A minibinder for a helical surface of 3-keto-L-gulonate-6-phosphate decarboxylase

A surface that mixes greasy and charged side chains poses a chemical problem. A binder gains by shielding leucine, valine and isoleucine from water, but it pays for every nearby lysine, arginine or glutamate that it covers without supplying a polar partner. The probable 3-keto-L-gulonate-6-phosphate decarboxylase of Haemophilus influenzae presents such a surface, formed mostly by helices, and the binder here is a helical protein of 63 residues. All structures and binding effects described below are computed, and none is measured.

Target sequence: MGKPLLQIALDAQYLETALVDVKQIEHNIDIIEVGTILACSEGMRAVRILRALYPNQILVCDLKTTDAGATLAKMAFEAGADWLTVSAAAHPATKAACQKVAEEFNKIQPNLGVPKEIQIELYGNWNFDEVKNWLQLGIKQAIYHRSRDAELSGLSWSNQDIENIEKLDSLGIELSITGGITPDDLHLFKNTKNLKAFIAGRALVGKSGREIAEQLKQKIGQFWI

Starting binder: MTKEQLKDPEFRKTMKAILIKGYHYYTDEIIEAQDEGAEKNEKKIRKNFSDLKYVIKELEKLV

Predicted structure:
């Protein structure tokens, strides 16, 4: 069981904003995500530039892929992404096509030490029965989003969220956790065995983001020995 | 930089790689200006950042 990683979601519209945002906290970040807005605005150029500037961090391309999976996966991996997001709502054929592309890239040269992977984004309509199908395809990761109602209210993570995460964990899929996560929330997940990462966006940008990033890394070290 | 150098794919690749590293320099400068409250200086640095982005994009078009 490894320690969960810390991921910044770069949701800015322009590359120059995103580059300043990641620079603030680069020494505390394990994973850099090219967010959907940034990818739409700057295209794969944002992926290529971030890969060139941060060769040692894991790079996520957050396209929320729903269709055209083979083409989008090829674009993201060629640009230098390690992981691509695919919506749980995507057709099973789209998920399979994305995974096949990742496997093709991994056969050629896995010289970065980080294999290409697909992450299933769990929002909207999804169900636990599908997880076994994803694992059978070779998809190892999912991203869990906190309940919208809990996030909007500013309340702690709900019992239902914790139960869902525990059930996903028991099925053996690796989880990244997102949805307004704070340093004070991390204790809730100390018994989750297959945590991959904690993801934060706006909380990690700017001057205050430096302190939050440090607090998150400290809590991760405290709860995952 | 000469017209003959720009025709060489290896020269363009090397120059682009060097210029991309310039983003680290300017993002450091922007953050320092923000930390000091030097709004006028930040605007000057951001203009240089935009010029760098423009030059990199122009090099990409030469392929």
């Amino acid at each position: 069981m490894g320690k969960p990683l810390l991921q910044i979601a770069l949701d800015a519209q322009y590359l120059e904003t995103a580059l300043v945002d990641v620079k603030q906290i680069e020494h505390n970040i394990d994973i850099i995500e090219v967010g959907t807005i940034l990818a739409c605005s700057e295209g794969m150029r944002a992926v290529r530039i971030l890969r060139a500037l941060y060769p040692n961090q894991i790079l996520v391309c957050d396209l929320k892929t729903t269709d055209a999976g083979a083409t989008l996966a090829k674009m993201a991996f060629e640009a230098g992404a390690d992981w691509l997001t695919v919506s749980a709502a995507a057709h099973p054929a789209t998920k399979a096509a994305c995974q096949k592309v990742a496997e093709e890239f991994n056969k050629i040269q896995p010289n970065l030490g980080v294999p290409k992977e697909i992450q299933i984004e769990l929002y909207g309509n999804w169900n636990f029965d599908e997880v076994k199908n994803w694992l059978q395809l070779g998809i190892k990761q999912a991203i869990y989003h906190r309940s919208r109602d809990a996030e909007l209210s500013g309340l702690s993570w709900s019992n239902q969220d914790i139960e869902n995460i525990e059930k996903l964990d028991s099925l053996g899929i690796e989880l990244s956790i997102t949805g307004g996560i704070t340093p004070d929330d991390l204790h809730l997940f100390k018994n989750t065995k297959n945590l991959k990462a904690f993801i934060a966006g706006r909380a990690l940008v700017g001057k205050s983001g430096r302190e939050i990033a440090e607090q998150l890394k400290q809590k991760i070290g405290q709860f995952w020995i | 930089m000469t017209k003959e150098q720009l025709k060489d794919p290896e020269f363009r690749k090397t120059m682009k790689a060097i210029l991309i590293k310039g983003y680290h320099y300017y993002t450091d400068e922007i953050i320092e200006a923000q930390d000091e409250g030097a709004e006028k200086n930040e605007k000057k640095i951001r203009k240089n950042f935009s010029d760098l982005k423009y030059v990199i994009k122009e090099l990409e078009k030469l392929v």

The binder starts with its second and third helices against the target. On helix 2, Ile20, Tyr23, Thr27, Ile30 and Ile31 together cover the target's nonpolar Leu19, Val20, Ile49 and Leu53. Around them, binder Asp28, Asp35 and Glu60 form salt bridges with target Lys23, Arg210 and Arg45, respectively. Each step makes one mutation in the binder and compares it with the parent sequence, meaning the best design up to that point.

The first step is Gln34Tyr, on helix 2, and the variant is predicted to bind much more weakly. The glutamine only grazes target Val20 and Gln24, yet with tyrosine in its place the binder has no reliable modelled position on the target. A rigid aromatic ring may be too bulky for this spot, although there are no trustworthy new contacts to confirm that. The parent sequence keeps Gln34.

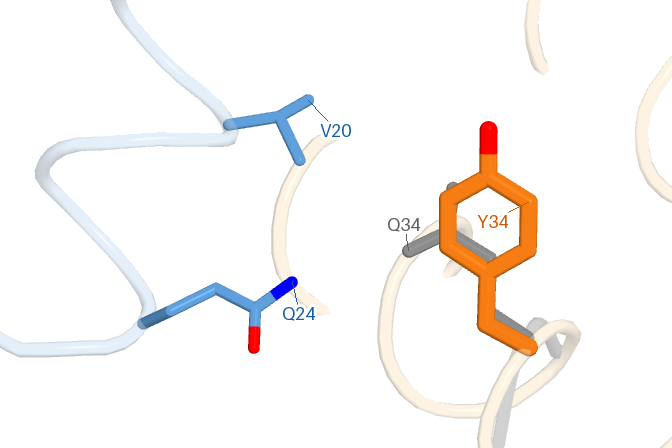
Gln34Tyr is shown with the old side chain in gray, the new one in orange, and target Val20 and Gln24 in blue. Throughout, dashed lines are the polar contacts of just the one model drawn; only those that persist from model to model count as bonds in the text.

Asn41Asp, on helix 3, leaves predicted binding about the same. The mutation turns an amide into a negatively charged group of similar shape, and neither has a lasting contact with the target. Elsewhere, binder Lys16 is no longer close to the like charge of target Arg48, but that relief brings no evident gain. The mutation is not carried forward.

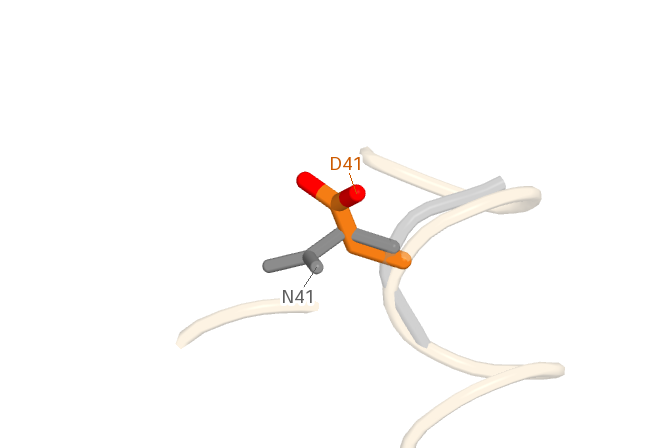
Asn41Asp is shown, with no target residue near enough to be drawn.

With His24Lys, on helix 2, the binder is predicted to bind far more weakly. The histidine hydrogen-bonds to target Lys23 and the backbone of Leu53, and rests against Leu53 and Tyr54. Lysine preserves the interactions with Leu53 but loses those with Lys23 and Tyr54. The likely explanation is that a histidine ring offers a flat face and can accept a hydrogen bond, whereas a charged lysine does neither and may repel target Lys23. His24 stays.

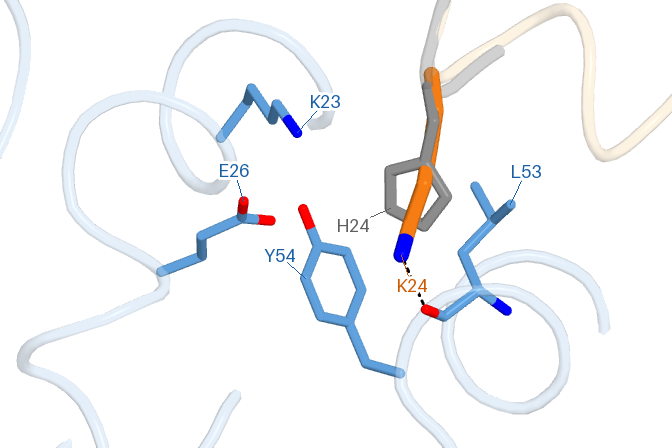
His24Lys is shown with target Lys23, Glu26, Leu53 and Tyr54.

Lys21Phe, also on helix 2, gives a design predicted to bind much more tightly. The lysine hydrogen-bonds to the backbone of target Ala52, while the phenylalanine has no persistent target contact at all. The binder, however, shifts on the surface. Its Tyr23 gains hydrogen bonds to target Tyr54 and the backbone of Leu19, and settles against the Tyr54 ring. Binder Ile20 and Tyr23 leave target Ile49, and binder Lys16 is no longer near target Arg48.

The benefit therefore seems indirect: removing the lysine, adding the ring, or both may favor a better seating of the whole binder. The contacts do not reveal which part of the rearrangement matters. Lys21Phe joins the parent sequence.

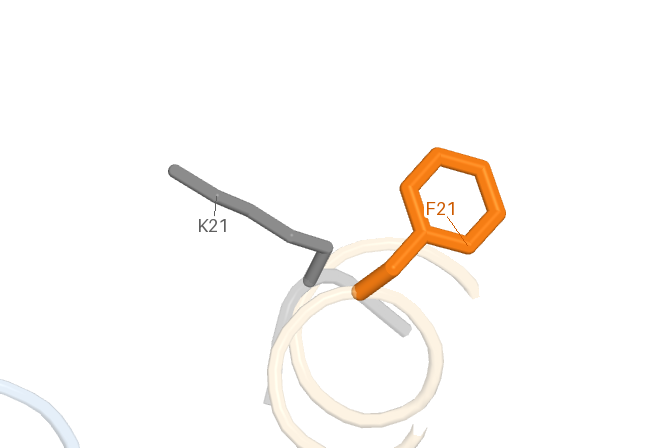
Lys21Phe is shown with the old binder laid onto the new pose and no target residue close enough to be drawn.

Val63Asp changes the binder's C-terminal residue, and predicted binding becomes much weaker. In the parent sequence, the valine lies against target Arg48. An aspartate might seem a natural partner for arginine, but it forms no stable contact. The binder shifts again: Tyr23 gives up its new interactions and returns to target Ile49, while His24 engages target Leu53. The valine's nonpolar contact plausibly helps hold the newer arrangement, and Val63 is retained.

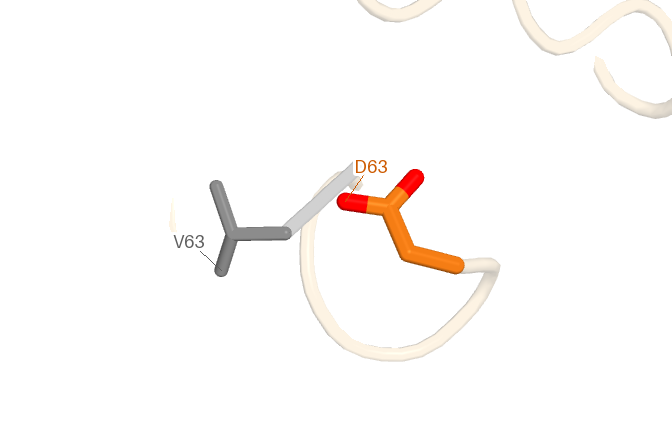
Val63Asp is shown with the old binder laid onto the new pose and no target residue within drawing range.

The Thr27Tyr variant, altered on helix 2, is predicted to bind far more weakly. Threonine sits against target Val20 and Lys23 in the heart of the interface, and with tyrosine no dependable complex emerges. A small side chain probably lets the two helices approach closely, leaving no room for a large ring. The parent sequence is unchanged.

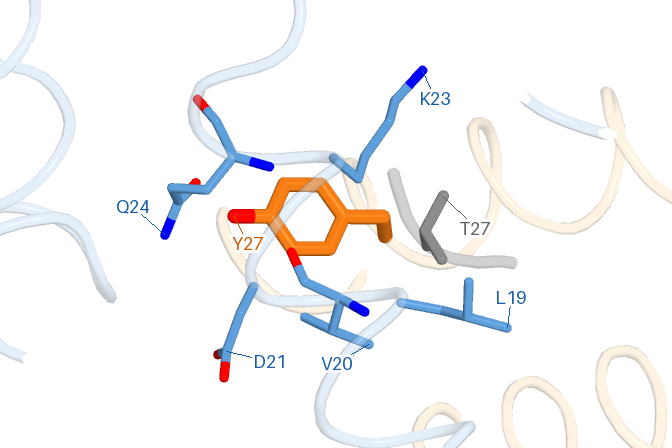
Thr27Tyr is shown with the variant laid onto the earlier design's pose, beside target Leu19, Val20, Asp21, Lys23 and Gln24.

After Ala33Leu, on helix 2, the binder is predicted to bind more tightly. Neither alanine nor leucine makes a sustained contact with the target, so the contacts do not explain the gain. Leucine suits helices and could improve packing within the binder, but that is conjecture. The parent sequence now carries both Lys21Phe and Ala33Leu.

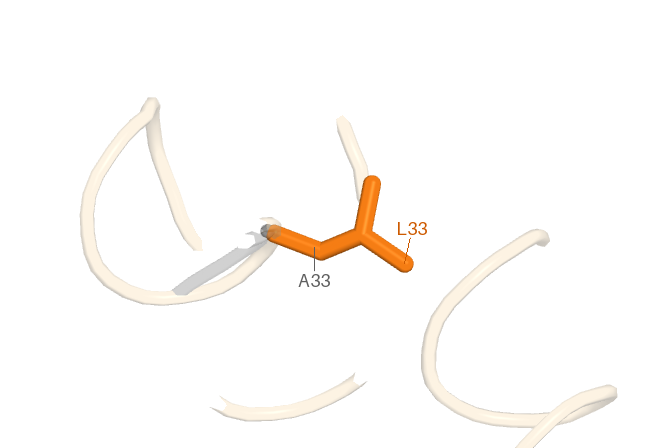
Ala33Leu is shown, with no target residue close enough to appear.

Tyr23Phe, on helix 2, makes little difference to predicted binding. Removing the hydroxyl removes the hydrogen bonds to target Tyr54 and the backbone of Leu19, while the ring still nestles against Leu19, Leu53 and Tyr54. Those bonds apparently add little, perhaps because a hydroxyl must give up its bonds to water to form them. This also cautions against crediting them with the earlier gain from Lys21Phe. The parent sequence keeps Tyr23.

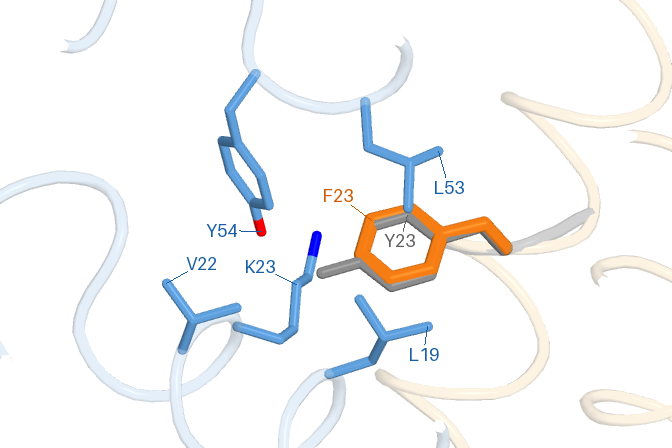
Tyr23Phe is shown among target Leu19, Val22, Lys23, Leu53 and Tyr54.

Gln34Ser is predicted to bind about as tightly as the parent sequence. The shorter serine loses the glutamine's glancing touch on target Val20 and Gln24, at no apparent cost. Read alongside Gln34Tyr, this suggests that the trouble there comes from adding the ring and not from losing the amide. The serine is not adopted.

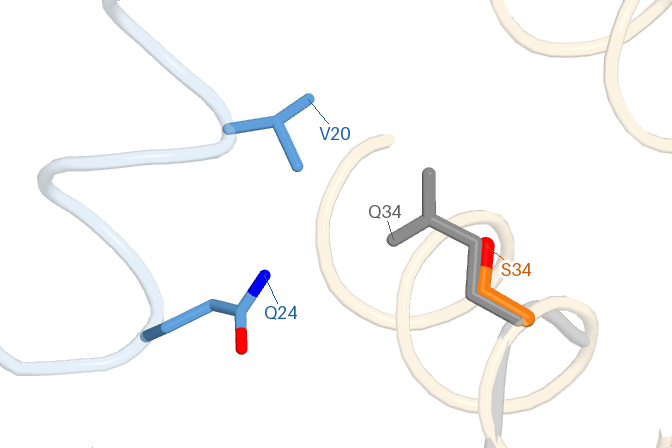
Gln34Ser is shown next to target Val20 and Gln24.

With Lys16Tyr, on helix 2, predicted binding is essentially unchanged. Lysine only brushes target Ala52, whereas tyrosine leans on it and hydrogen-bonds to its backbone. At this edge of the interface, the added contact may simply repay the cost of displacing water and fixing the side chain in place. Lys16 remains.

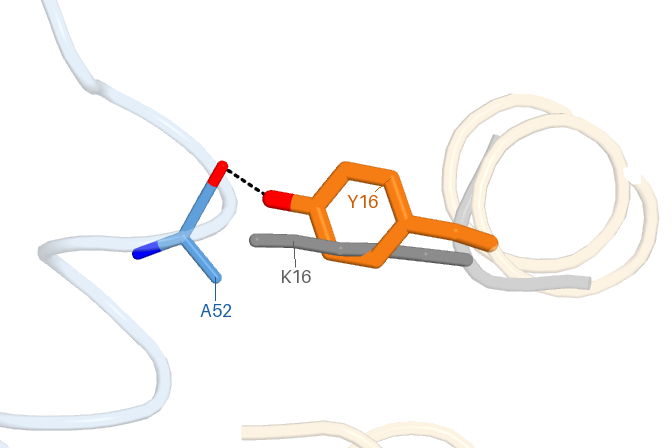
Lys16Tyr is shown beside target Ala52.

Lys53Pro, on helix 3, yields a binder predicted to bind much more weakly. In the parent sequence the lysine lies along target Glu16, and proline loses that contact. The effect spreads, as binder Phe49 also parts from Glu16 and binder Ile31 from target Val20. Proline lacks the backbone NH needed for helical hydrogen bonding, so a distorted helix is a reasonable explanation for these wider losses. The mutation is discarded.

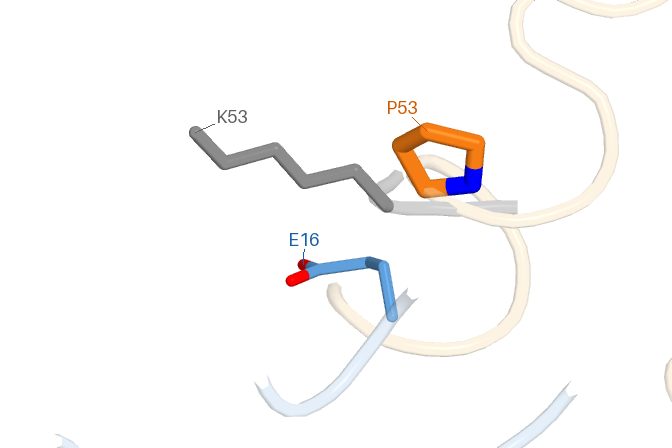
Lys53Pro is shown with target Glu16.

Tyr23Asn has no clear effect on predicted binding. Asparagine still touches target Leu53 but loses the tyrosine's packing and hydrogen bonds with Leu19 and Tyr54. Other binder residues gain contacts: His24 with target Tyr54, Thr27 with target Leu19, and Ile56 with target Leu15. These may compensate for the missing ring, which would explain how such a well-connected position can be so tolerant. The parent sequence still has tyrosine here.

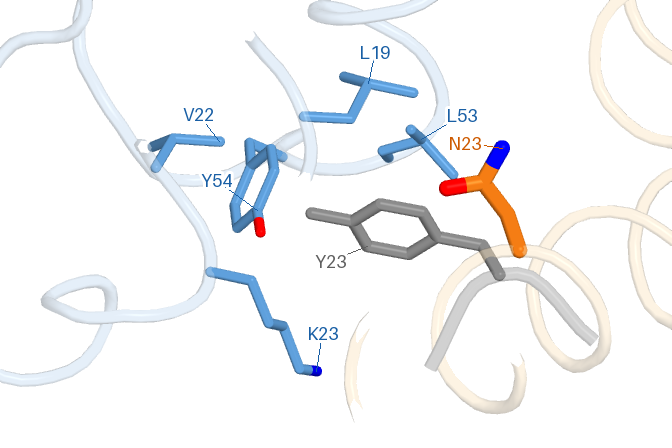
Tyr23Asn is shown among target Leu19, Val22, Lys23, Leu53 and Tyr54.

With Thr27Gln, the design is predicted to bind far more weakly. The threonine's fit against target Val20 and Lys23 gives way to a complex that cannot be modelled with confidence. Glutamine is flexible and polar while tyrosine is rigid and aromatic, but both reach farther than threonine, so limited space is the simplest reading of the two results. Thr27 is kept.

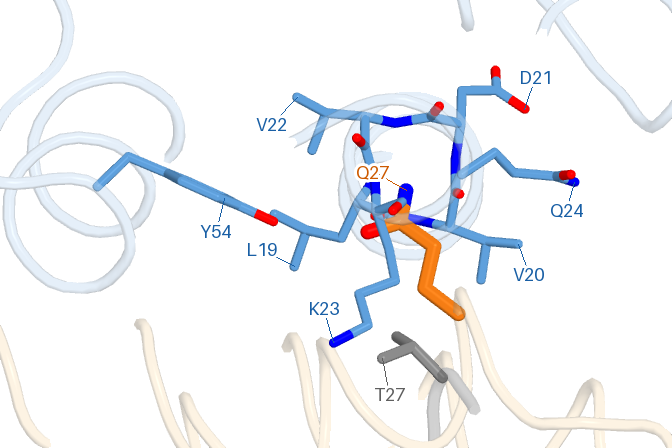
Thr27Gln is shown with the variant laid onto the earlier design's pose, near target residues including Leu19, Val20, Lys23 and Tyr54.

Asp28Glu, on helix 2, leaves predicted binding roughly where it is. Both acids form a salt bridge with target Lys23, and the longer glutamate also rests against that side chain. Lysine's flexibility probably lets it meet a carboxylate at either distance. The parent sequence retains Asp28.

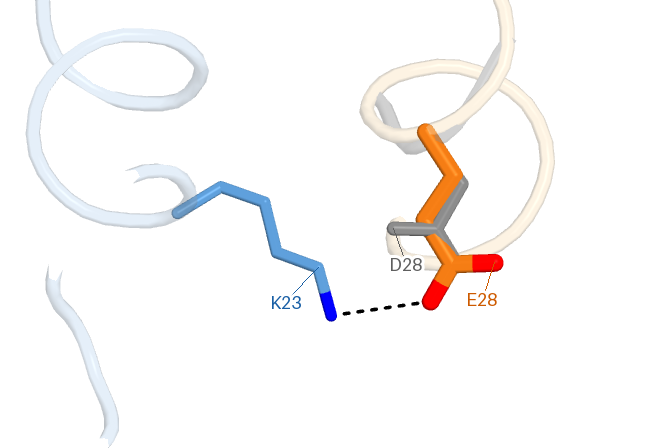
Asp28Glu is shown with target Lys23.

The Lys16Gln variant is predicted to bind about as well as the parent sequence. Like lysine, glutamine merely skims target Ala52. Charged, aromatic and neutral polar side chains all fare alike here, suggesting that the position contributes little in this arrangement. The mutation is set aside.

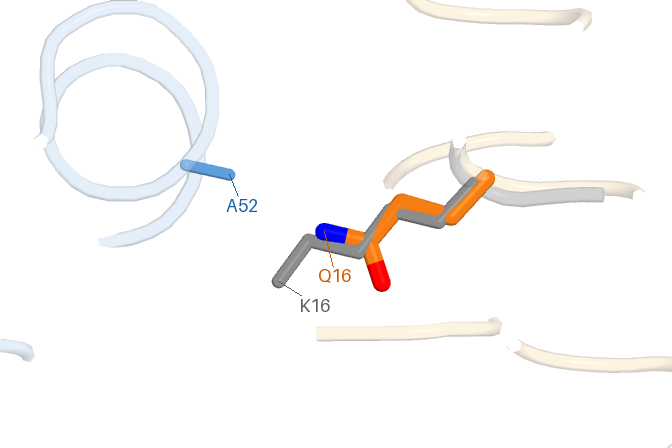
Lys16Gln is shown beside target Ala52.

Glu58Gln, on helix 3, produces no appreciable change in predicted binding. Neither residue keeps up a contact with the target, so removing the negative charge presumably disturbs nothing at the interface. Glu58 stays.

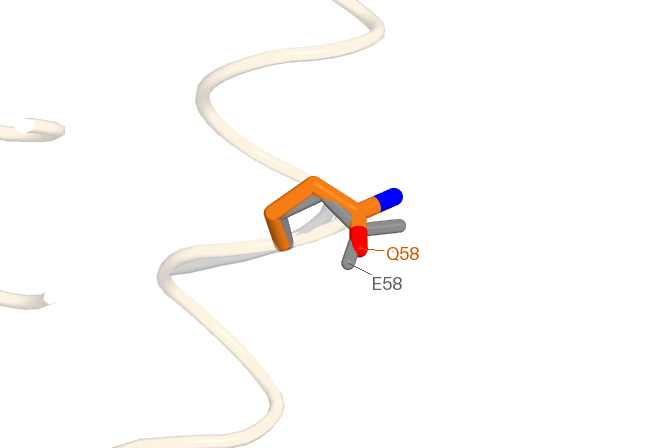
Glu58Gln is shown, with no target residue near enough to be drawn.

The best design overall carries Lys21Phe and Ala33Leu. It is predicted to bind much more tightly than the starting binder, and its interface is modelled with confidence.

Final binder: MTKEQLKDPEFRKTMKAILIFGYHYYTDEIIELQDEGAEKNEKKIRKNFSDLKYVIKELEKLV

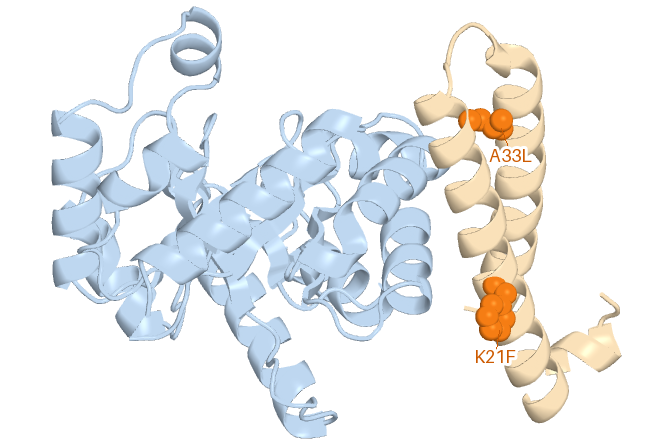
The final complex is shown with the target in pale blue, the binder in pale orange, and the side chains from Lys21Phe and Ala33Leu as orange spheres.

The predictions favor a binder that covers this target's nonpolar patch with two intact helices. On helix 2, Thr27, Ile30 and Ile31 gather around target Val20, while Ile20 and Tyr23 cover target Leu53. On helix 3, Phe49, Leu52 and Lys53 lie against target Glu16, and Ile56 and Leu59 meet target Ile49. Acidic side chains at binder positions 28, 35 and 60 pair with target Lys23, Arg210 and Arg45. Many of these positions are never mutated, so their roles rest on the modelled structure alone.

Among the positions tested, the predictions favor a small threonine at 27, a nonpolar valine over aspartate at 63, and histidine over lysine at 24, though that comparison precedes the shift in pose. Either acid serves at 28, and positions 16 and 23 accept quite different side chains. The changes to avoid are longer side chains at 27, a bulky ring at 34 and a proline at 53 within helix 3. The predicted gains come from the hydrophobic Phe21 and Leu33, neither of which steadily touches the target, so the favored binder appears to depend on how its contact surface is supported and seated as well as on the contacts themselves.